# Reading a nanobody interface on a cyanobacterial nucleotidyltransferase

The target is a nucleotidyltransferase family protein from Cyanophyceae, possibly a single domain of it. Its site combines a largely hydrophobic helical face with neighbouring strands and loops that carry both acidic and nonpolar side chains.

Target sequence: MNRQEILHKITTHQSQLEALGIKSLELFGSVAKNNTHINSDIDLLAEFSQPISLFQFIRIKLYLQDILGHPVDLGTREALKENLRQPILQELIRVF

Starting nanobody sequence: QVQLAESGGGLVQPGGSLRLSCSASGGINSNMIMGWYRQAPGKQRELVASIVMSKFGVTNYADSVKGRFTISRDNVEKRVYLEMNNLKPEDTAVYYCNAEDFRGQYWGQGTQVTVSS

The two are predicted to dock like this:
């Protein structure tokens, strides 16, 4: 699945994702660089409208995996290690 | 199935530090949450800190421990740590390792942490 297909599928489900508590989603990693191969995971960074439980976080991760049909690595800015934060923030592609 | 073993509890002076460790055996996967709860005498068991076992370890902390405690995990082993700094007498409790998914919770036996002069 290429970058354009991923962006389209997520945008098609934007209302449901917002209803689950997502304020914004950004794509990063190999898919954002359009440098994927069959086994690349989809790296997404989420911001939430309000604090959520880790169960809700897992539910959202699983929902994204279901609509994309591919493994998803979901994170937040706070979960990024300090030395990796700036490079990742420079490569983000806003999905919504 | 999932079995949890805690270590690292003990007696420490106020302002001191301790590191708790929890090892998990059995079917821990990336959709599970591991963490620490504590129970002081006469109180209900309360969440201290938790972490998602996925690639990006998203965490949650009780307000009473934010800035003093840090939960982390071993990227290779199914092991979780609680770094406790600037310990206060109010942190005295039995600390329990927890693992959780859609089916339920798994608990360790607990380790005593005592903060006293």
């Amino acid at each position: 699945m290429n970058r354009q297909e991923i962006l389209h599928k997520i945008t098609t489900h934007q209302s449901q994702l917002e209803a689950l508590g997502i304020k914004s989603l950004e794509l990063f990693g190999s898919v954002a660089k359009n440098n994927t191969h069959i086994n690349s995971d989809i790296d997404l960074l989420a911001e939430f409208s309000q604090p959520i439980s880790l169960f809700q976080f897992i539910r959202i991760k699983l929902y994204l995996q279901d609509i994309l049909g591919h493994p998803v690595d979901l994170g937040t800015r706070e979960a990024l290690k300090e030395n990796l934060r700036q490079p990742i923030l420079q490569e983000l592609i806003r999905v919504f | 199935q999932v079995q949890l073993a805690e270590s690292g509890g003990g007696l420490v002076q106020p302002g001191g530090s301790l590191r708790l460790s929890c090892s998990a055996s059995g079917g821990i996967n990336s959709n599970m949450i591991m963490g620490w709860y504590r129970q002081a005498p006469g109180k209900q068991r309360e969440l201290v800190a938790s972490i998602v076992m996925s690639k990006f370890g998203v965490t949650n902390y009780a307000d009473s421990v934010k800035g003093r405690f840090t939960i982390s995990r071993d990227n290779v082993e199914k092991r979780v740590y609680l770094e406790m700094n600037n310990l206060k007498p109010e942190d005295t409790a039995v600390y329990y390792c927890n693992a959780e998914d859609f089916r339920g919770q798994y608990w360790g036996q607990g380790t005593q942490v005592t903060v006293s002069s």

Numbering runs sequentially along each chain rather than by an antibody scheme. Nothing here was tested at the bench: all structures and effects on binding are model predictions.

At the start, the nanobody's Ile33, Val52, Val58, Asn60, Glu100 and Phe102 cover the target's helical Leu54, Phe55, Phe57, Ile58 and Leu62, while its Asn31 hydrogen-bonds to target Lys61. Its Lys55 and Phe56 reach the strands around target Asp43 and Asp73.

Every mutation is in the nanobody, and residues are the nanobody's unless marked as the target's. Each mutant is compared with the parent, the best design up to that point.

## The helical face and its edges

What follows from aspartate in place of Ser30, isoleucine in place of Val52 and glutamine in place of Glu100?

Prediction: The mutant scores level with the parent and is not kept. Asp30 forms a salt bridge with target Lys61, which serine only grazed, and Ile33 gains target Ile58. Ile52 and Gln100 keep their predecessors' contacts. The additions bring no net benefit.

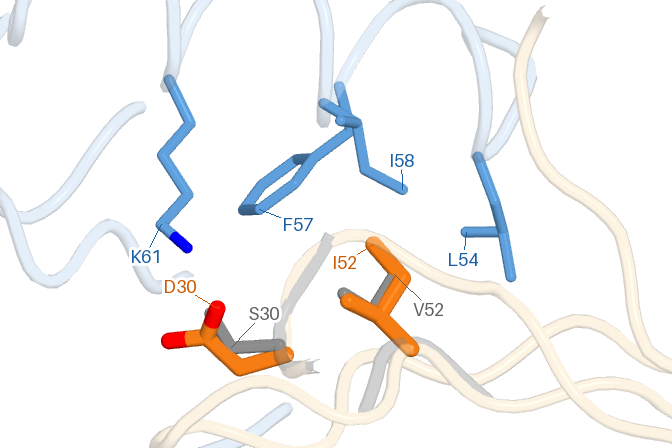
Ile52 and Asp30 with target Leu54, Phe57, Ile58 and Lys61, with old side chains gray, new ones orange and target residues blue. These views use one predicted model apiece and draw its polar contacts as dashes; the text goes by what most predictions agree on, which may be fewer bonds.

How does the design fare with aspartate in place of Asn31, isoleucine in place of Val58 and valine in place of Glu100?

Prediction: It scores far below the parent, and cannot be placed reliably on the target. The original residues met target Lys61, Phe57 and Phe55, respectively. Aspartate might seem a natural partner for lysine, but its effect cannot be separated from the others.

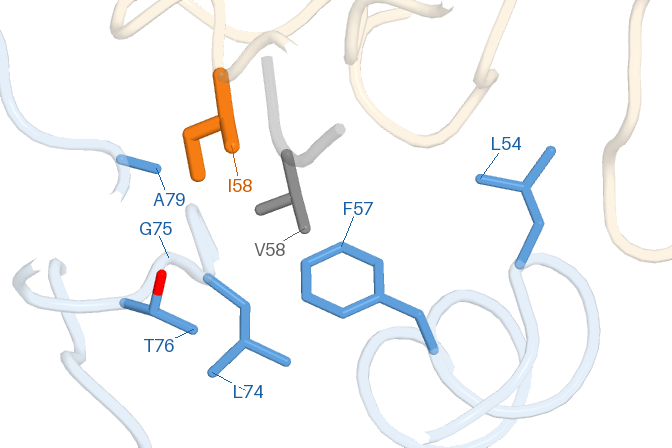
Isoleucine in place of Val58, with target Leu54, Phe57, Leu74 and Ala79.

What does glycine in place of Ser50, in CDR2, do alone?

Prediction: It is predicted to improve binding, and this mutant becomes the parent. Both residues only brush target Leu54, while Ser54 gains contact with target Lys61. Removing the side chain may let the loop settle differently, though the contacts say little.

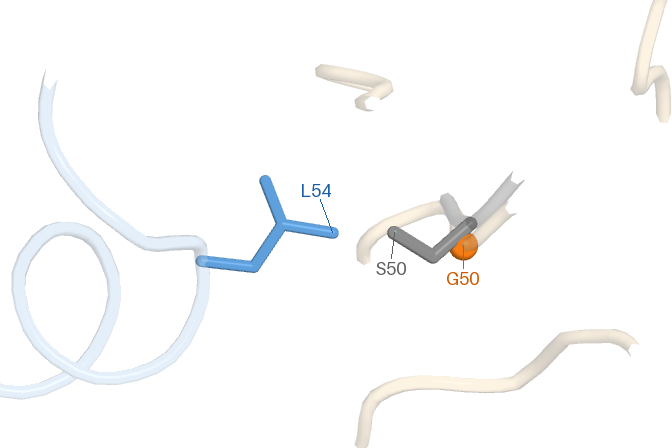
Glycine in place of Ser50, beside target Leu54.

What about valine in place of Ile33, threonine in place of Val58 and proline in place of Glu100?

Prediction: The trio is expected to impair binding severely, and no dependable complex emerges. The replaced residues lay against target Leu54, Phe55 and Phe57. A shorter side chain, a hydroxyl beside an aromatic ring or a constrained backbone could each disturb that fit.

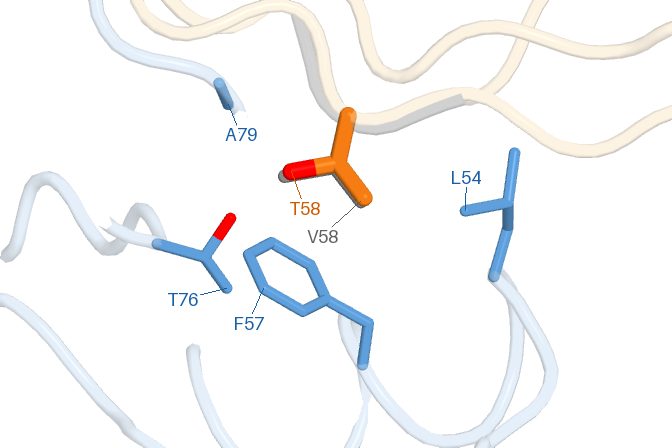
Threonine in place of Val58, with target Leu54, Phe57, Thr76 and Ala79.

Where do arginine in place of Ser30, leucine in place of Ile33 and tyrosine in place of Ser54 leave the design?

Prediction: Far below the parent, with its position on the target uncertain. Both serines sat near target Lys61, where arginine could be repelled and tyrosine crowded. Leucine also reshapes the side chain that met target Leu54 and Phe55.

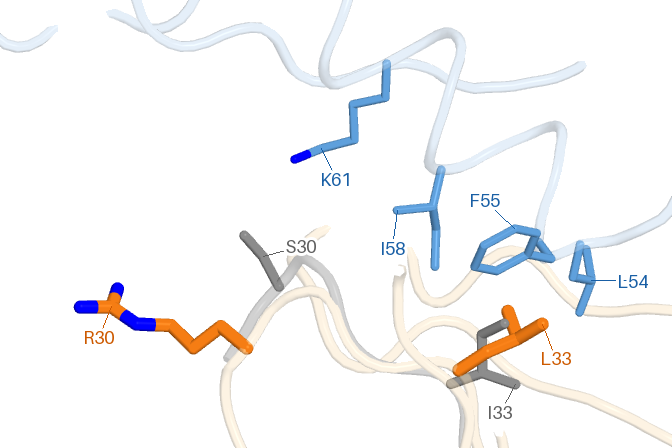
Leu33 and Arg30 with target Leu54, Phe55, Ile58 and Lys61.

Does alanine in place of Ser30, in CDR1, matter?

Prediction: The mutant scores about the same, so serine stays. Both residues merely skim target Ile58 and Lys61, which suggests that the hydroxyl contributes little.

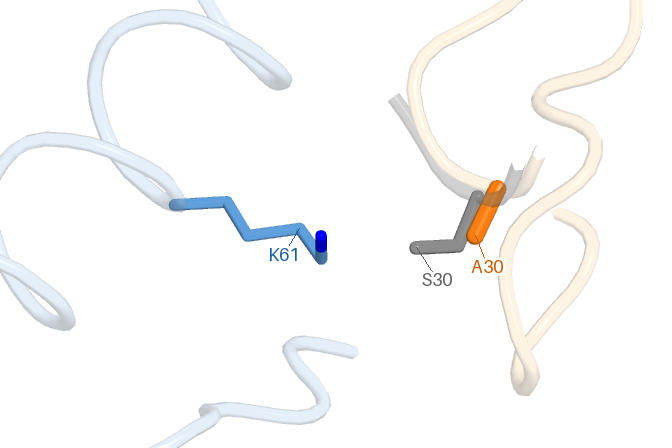
Alanine in place of Ser30, near target Lys61.

What comes of tyrosine in place of Gly57 and phenylalanine in place of Thr59?

Prediction: Modelled binding is greatly impaired. The rings hardly reach target Ala79 and Leu54, just like the residues they replace. Ser30 gains a backbone hydrogen bond to target Lys61, while Ser54 loses touch with that lysine. These small shifts do not explain so large a drop.

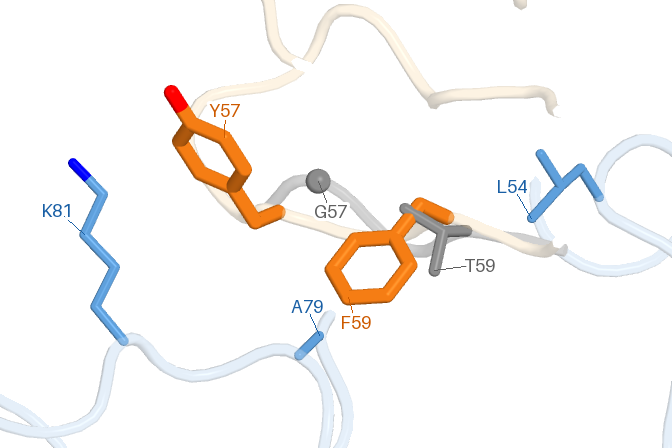
Tyr57 and Phe59 with target Leu54, Ala79 and Lys81.

How does phenylalanine in place of Ile33 compare?

Prediction: It scores below the parent. The ring meets target Leu54 and Phe55 as isoleucine did, but Ser54 loses its contact with target Lys61. This single mutation suggests that isoleucine's compact, branched shape fits the helix better.

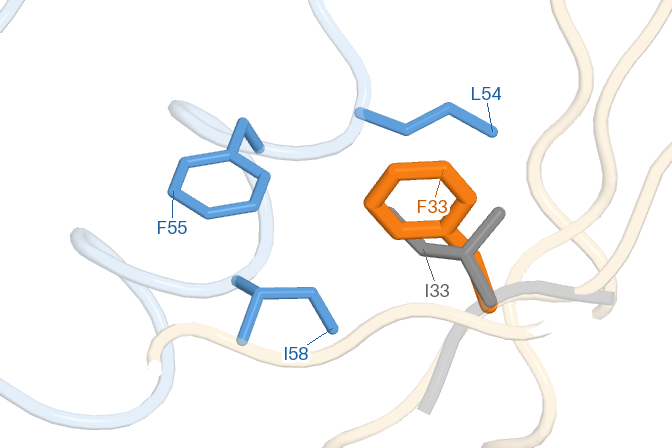
Phenylalanine in place of Ile33, with target Leu54, Phe55 and Ile58.

## The strand patch and the CDR3 side of the helix

What is the effect of tyrosine in place of Phe56 with arginine in place of Glu100?

Prediction: The pair scores above the parent and is carried forward. Tyr56 keeps the ring's contacts with target Phe28, Asp73, Gly75 and Leu80, gives up target Leu74, and hydrogen-bonds to target Asp43. Arg100 rests on target Phe55 as glutamate did, and Phe102 gains target Arg59. Tyrosine plausibly suits a hydrophobic patch with an acidic edge, but either mutation could be responsible.

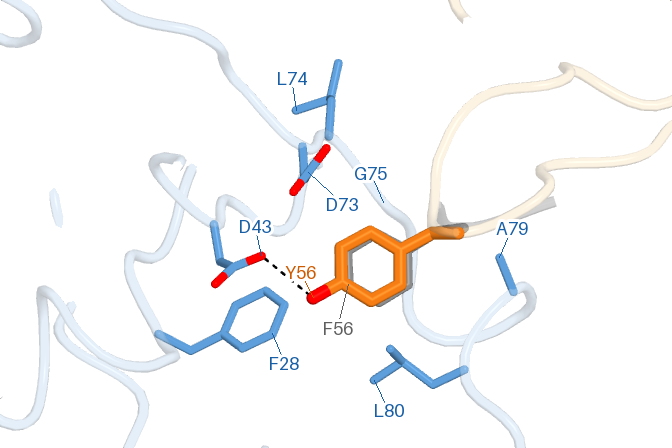
Tyrosine in place of Phe56, with target Phe28, Asp43, Asp73, Gly75 and Leu80.

What happens with isoleucine in place of Tyr56?

Prediction: Expected binding is essentially unchanged, and tyrosine stays. Isoleucine holds target Phe28, Gly75 and Leu80 and trades target Asp73 for target Ala79. Both the hydrogen bond and Lys55's salt bridge to target Asp43 disappear, so nonpolar packing can apparently make up for them.

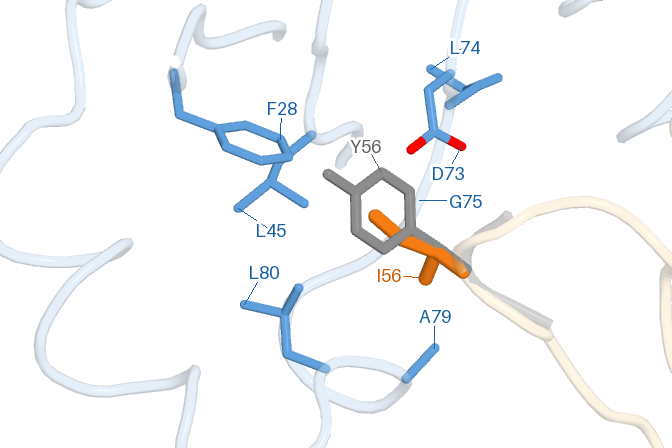
Isoleucine in place of Tyr56, with target Phe28, Gly75, Ala79 and Leu80.

How do tryptophan in place of Ser30 and tyrosine in place of Phe102 perform?

Prediction: The mutant scores below the parent. Neither new residue keeps a stable hold on the target, whereas Phe102 lay against target Phe55, Ile58, Arg59 and Leu62. Tyr56 gains target Leu74. A hydroxyl may be unwelcome on the oily helical surface, though the bulky tryptophan could also contribute.

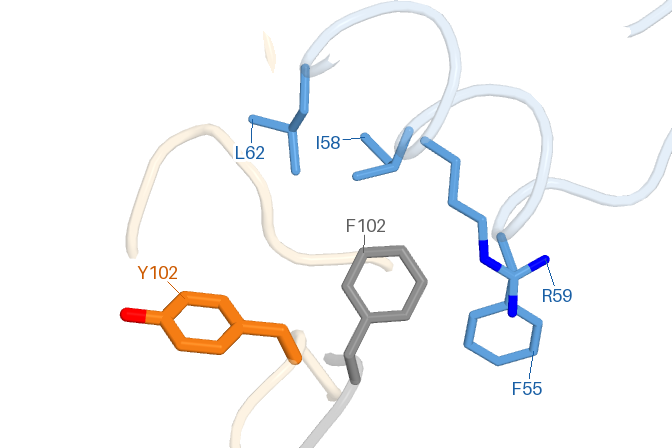
Tyrosine in place of Phe102, with target Phe55, Ile58, Arg59 and Leu62.

What results from histidine in place of Asn31, leucine in place of Lys55 and phenylalanine in place of Tyr56?

Prediction: A large impairment of binding is predicted, with no trustworthy binding geometry. Leucine cannot form lysine's salt bridge to target Asp43, and histidine replaces the amide bonded to target Lys61. Phe56 served in earlier parents, so it is the least likely cause.

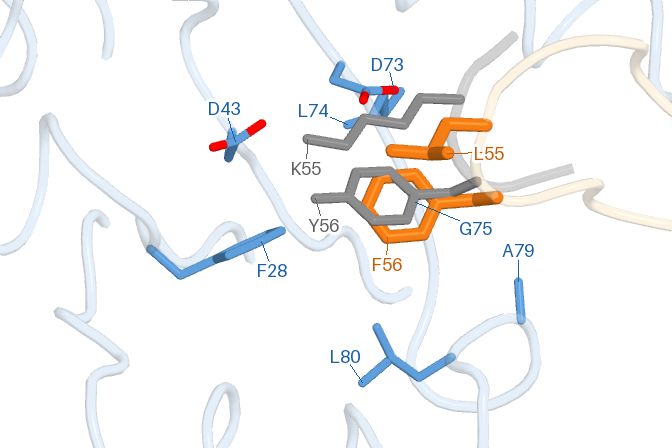
Phe56 and Leu55 with target Phe28, Asp43, Asp73 and Leu80.

And glycine in place of Asn31, leucine in place of Ile33 and arginine in place of Tyr56?

Prediction: This mutant scores far below the parent, without a convincing placement. Glycine removes the side chain that met target Lys61 and Leu62, and leucine alters the fit against the helix. Arginine could pair with the target's aspartates, but may sit poorly against target Phe28 and Leu80.

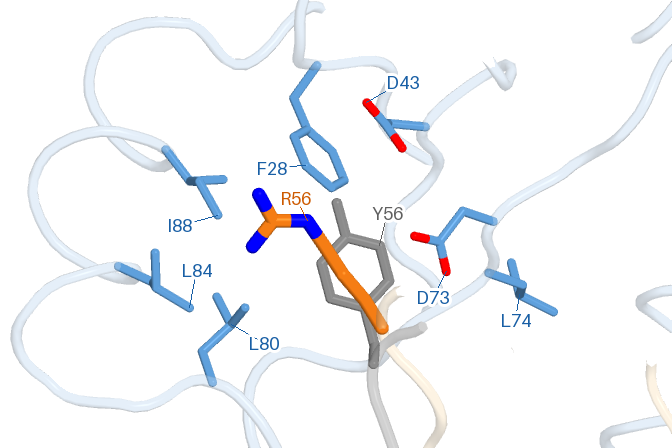
Arginine in place of Tyr56, with target Phe28, Asp43, Asp73 and Leu80.

What do isoleucine in place of Ser30, threonine in place of Ile51 and valine in place of Tyr56 do together?

Prediction: They score far below the parent. Val56 keeps nonpolar contacts but loses the bond to target Asp43, Ile30 finds no lasting partner, Thr51 stays marginal, and Phe102 loses target Arg59. Residues 55 to 57 gain backbone hydrogen bonds to target Asp73, Leu74 and Thr76, so extra hydrogen bonds need not mean a better design.

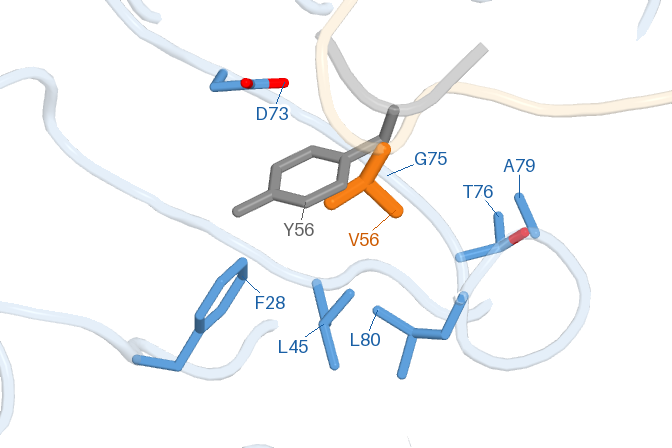
Valine in place of Tyr56, with target Phe28, Asp73, Gly75 and Leu80.

Does tryptophan in place of Arg100, in CDR3, make a difference?

Prediction: The two score about equally, and arginine is retained. Tryptophan also leans on target Phe55, while Phe102 loses that contact. Positive charge therefore seems dispensable at position 100.

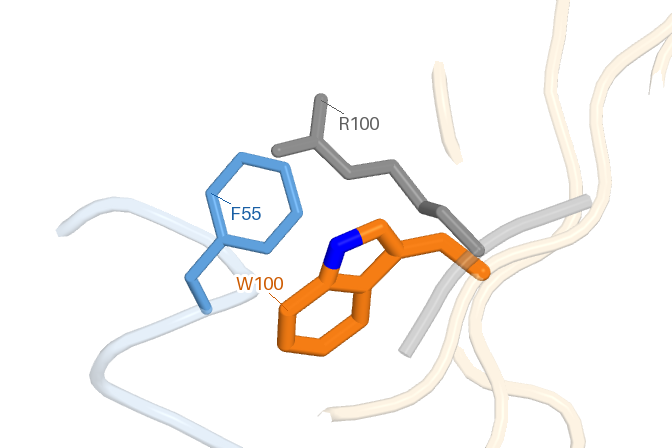
Tryptophan in place of Arg100, beside target Phe55.

## CDR2 and its neighbours at the interface

What is the outcome of glycine in place of Ser54, tryptophan in place of Gly57 and leucine in place of Phe102?

Prediction: The combination is predicted to improve binding and becomes the parent. Leu102 keeps phenylalanine's partners, target Phe55, Ile58, Arg59 and Leu62. Gly54 only grazes target Lys61, and Trp57 skims target Ala79 and Lys81. Ser30 gains a backbone hydrogen bond to target Lys61 and Tyr56 gains target Leu74, while Ile33 loses target Phe55. The loops may seat better, but no mutation can be singled out.

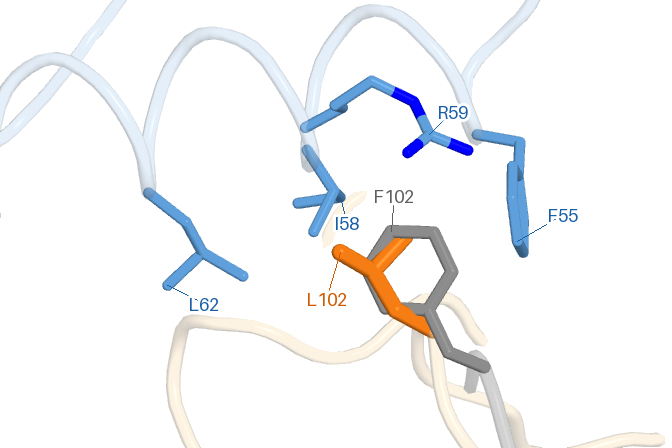
Leucine in place of Phe102, with target Phe55, Ile58, Arg59 and Leu62.

How does the design respond to phenylalanine in place of Gly50, glycine in place of Trp57 and isoleucine in place of Asp101?

Prediction: It scores far below the parent, and its docking becomes unreliable. All the replaced residues touched the target only lightly. Since removing the side chain at position 50 helped, a ring there may crowd target Leu54 or the nanobody itself, though the other mutations could share the blame.

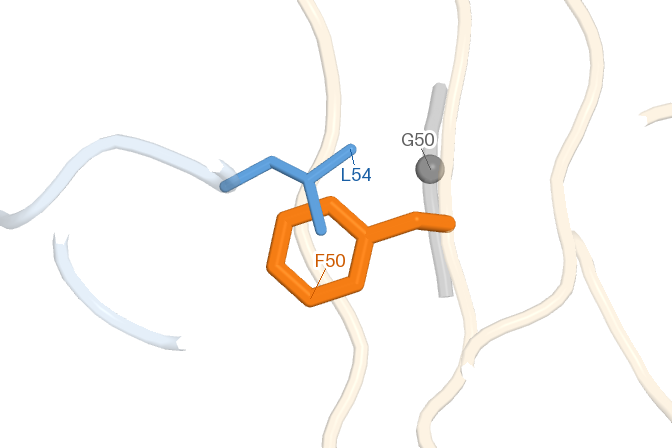
Phenylalanine in place of Gly50, beside target Leu54.

What about threonine in place of Lys55, asparagine in place of Tyr56 and phenylalanine in place of Leu102?

Prediction: Computed binding is badly impaired, and no clear arrangement is found. Threonine lacks the charge that paired with target Asp43, and asparagine offers little nonpolar surface to target Phe28 and Leu80. Earlier parents carried Phe102, which points toward the CDR2 mutations.

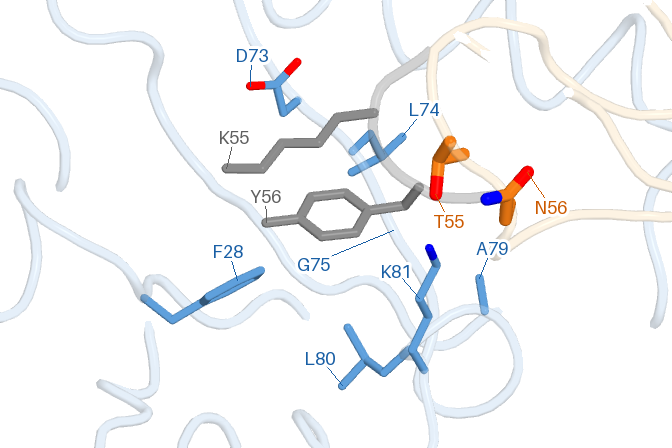
Asn56 and Thr55, laid onto the parent's pose, with target Phe28, Asp73, Leu74 and Leu80.

What follows from valine in place of Ile51 and proline in place of Val58?

Prediction: The mutant scores far below the parent. Position 51 still hardly reaches target Leu54, while Pro58 keeps target Phe57 and adds target Ala79. The contacts do not explain the loss; proline may strain the backbone, or valine may loosen the nanobody's own packing.

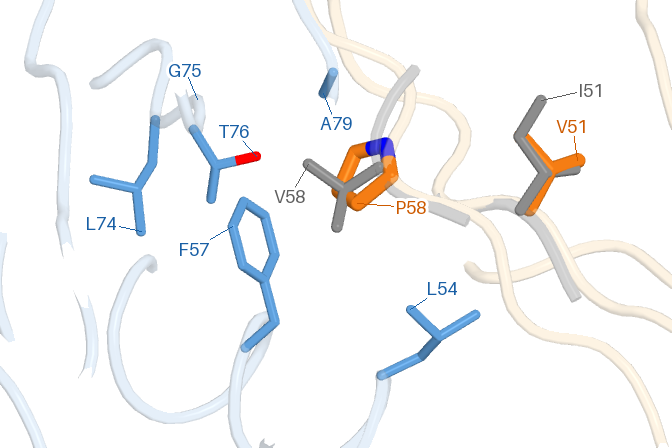
Pro58 and Val51 with target Leu54, Phe57 and Ala79.

## The whole interface

The best design carries Gly50, Gly54, Tyr56, Trp57, Arg100 and Leu102. It scores far above the starting nanobody, and its interface is predicted with confidence.

Final nanobody sequence: QVQLAESGGGLVQPGGSLRLSCSASGGINSNMIMGWYRQAPGKQRELVAGIVMGKYWVTNYADSVKGRFTISRDNVEKRVYLEMNNLKPEDTAVYYCNARDLRGQYWGQGTQVTVSS

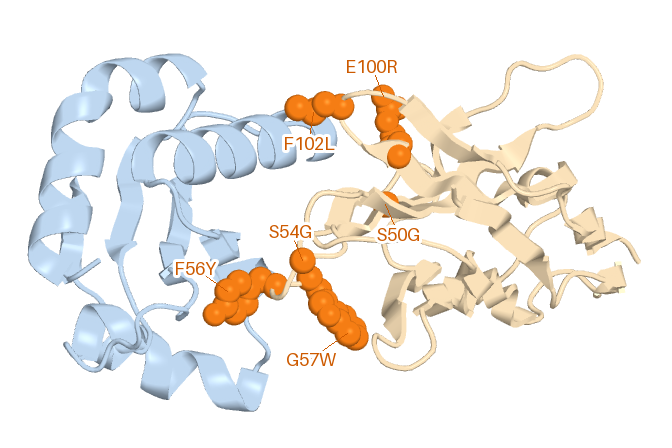
The final complex, with the target pale blue, the nanobody pale orange and side chains that differ from the start as orange spheres.

The predictions favor compact hydrophobic side chains on the target's helical face: Ile33 and Val52 against target Leu54 and Ile58, Val58 against target Phe57, and leucine or phenylalanine at 102 near target Leu62. Position 100, over target Phe55, accepts varied long or bulky residues, while glycine is preferred at 50.

At the strands, they favor tyrosine or isoleucine at 56 to cover target Phe28 and Leu80, with Lys55 facing the target's aspartates. Beside target Lys61, they favor Asn31 and a small residue at 30.

They disfavor phenylalanine at 33. Replacing Asn31, Ile51, Lys55 or Val58, or putting arginine or asparagine at 56, also looks risky, although those mutations were tried only in combination with others.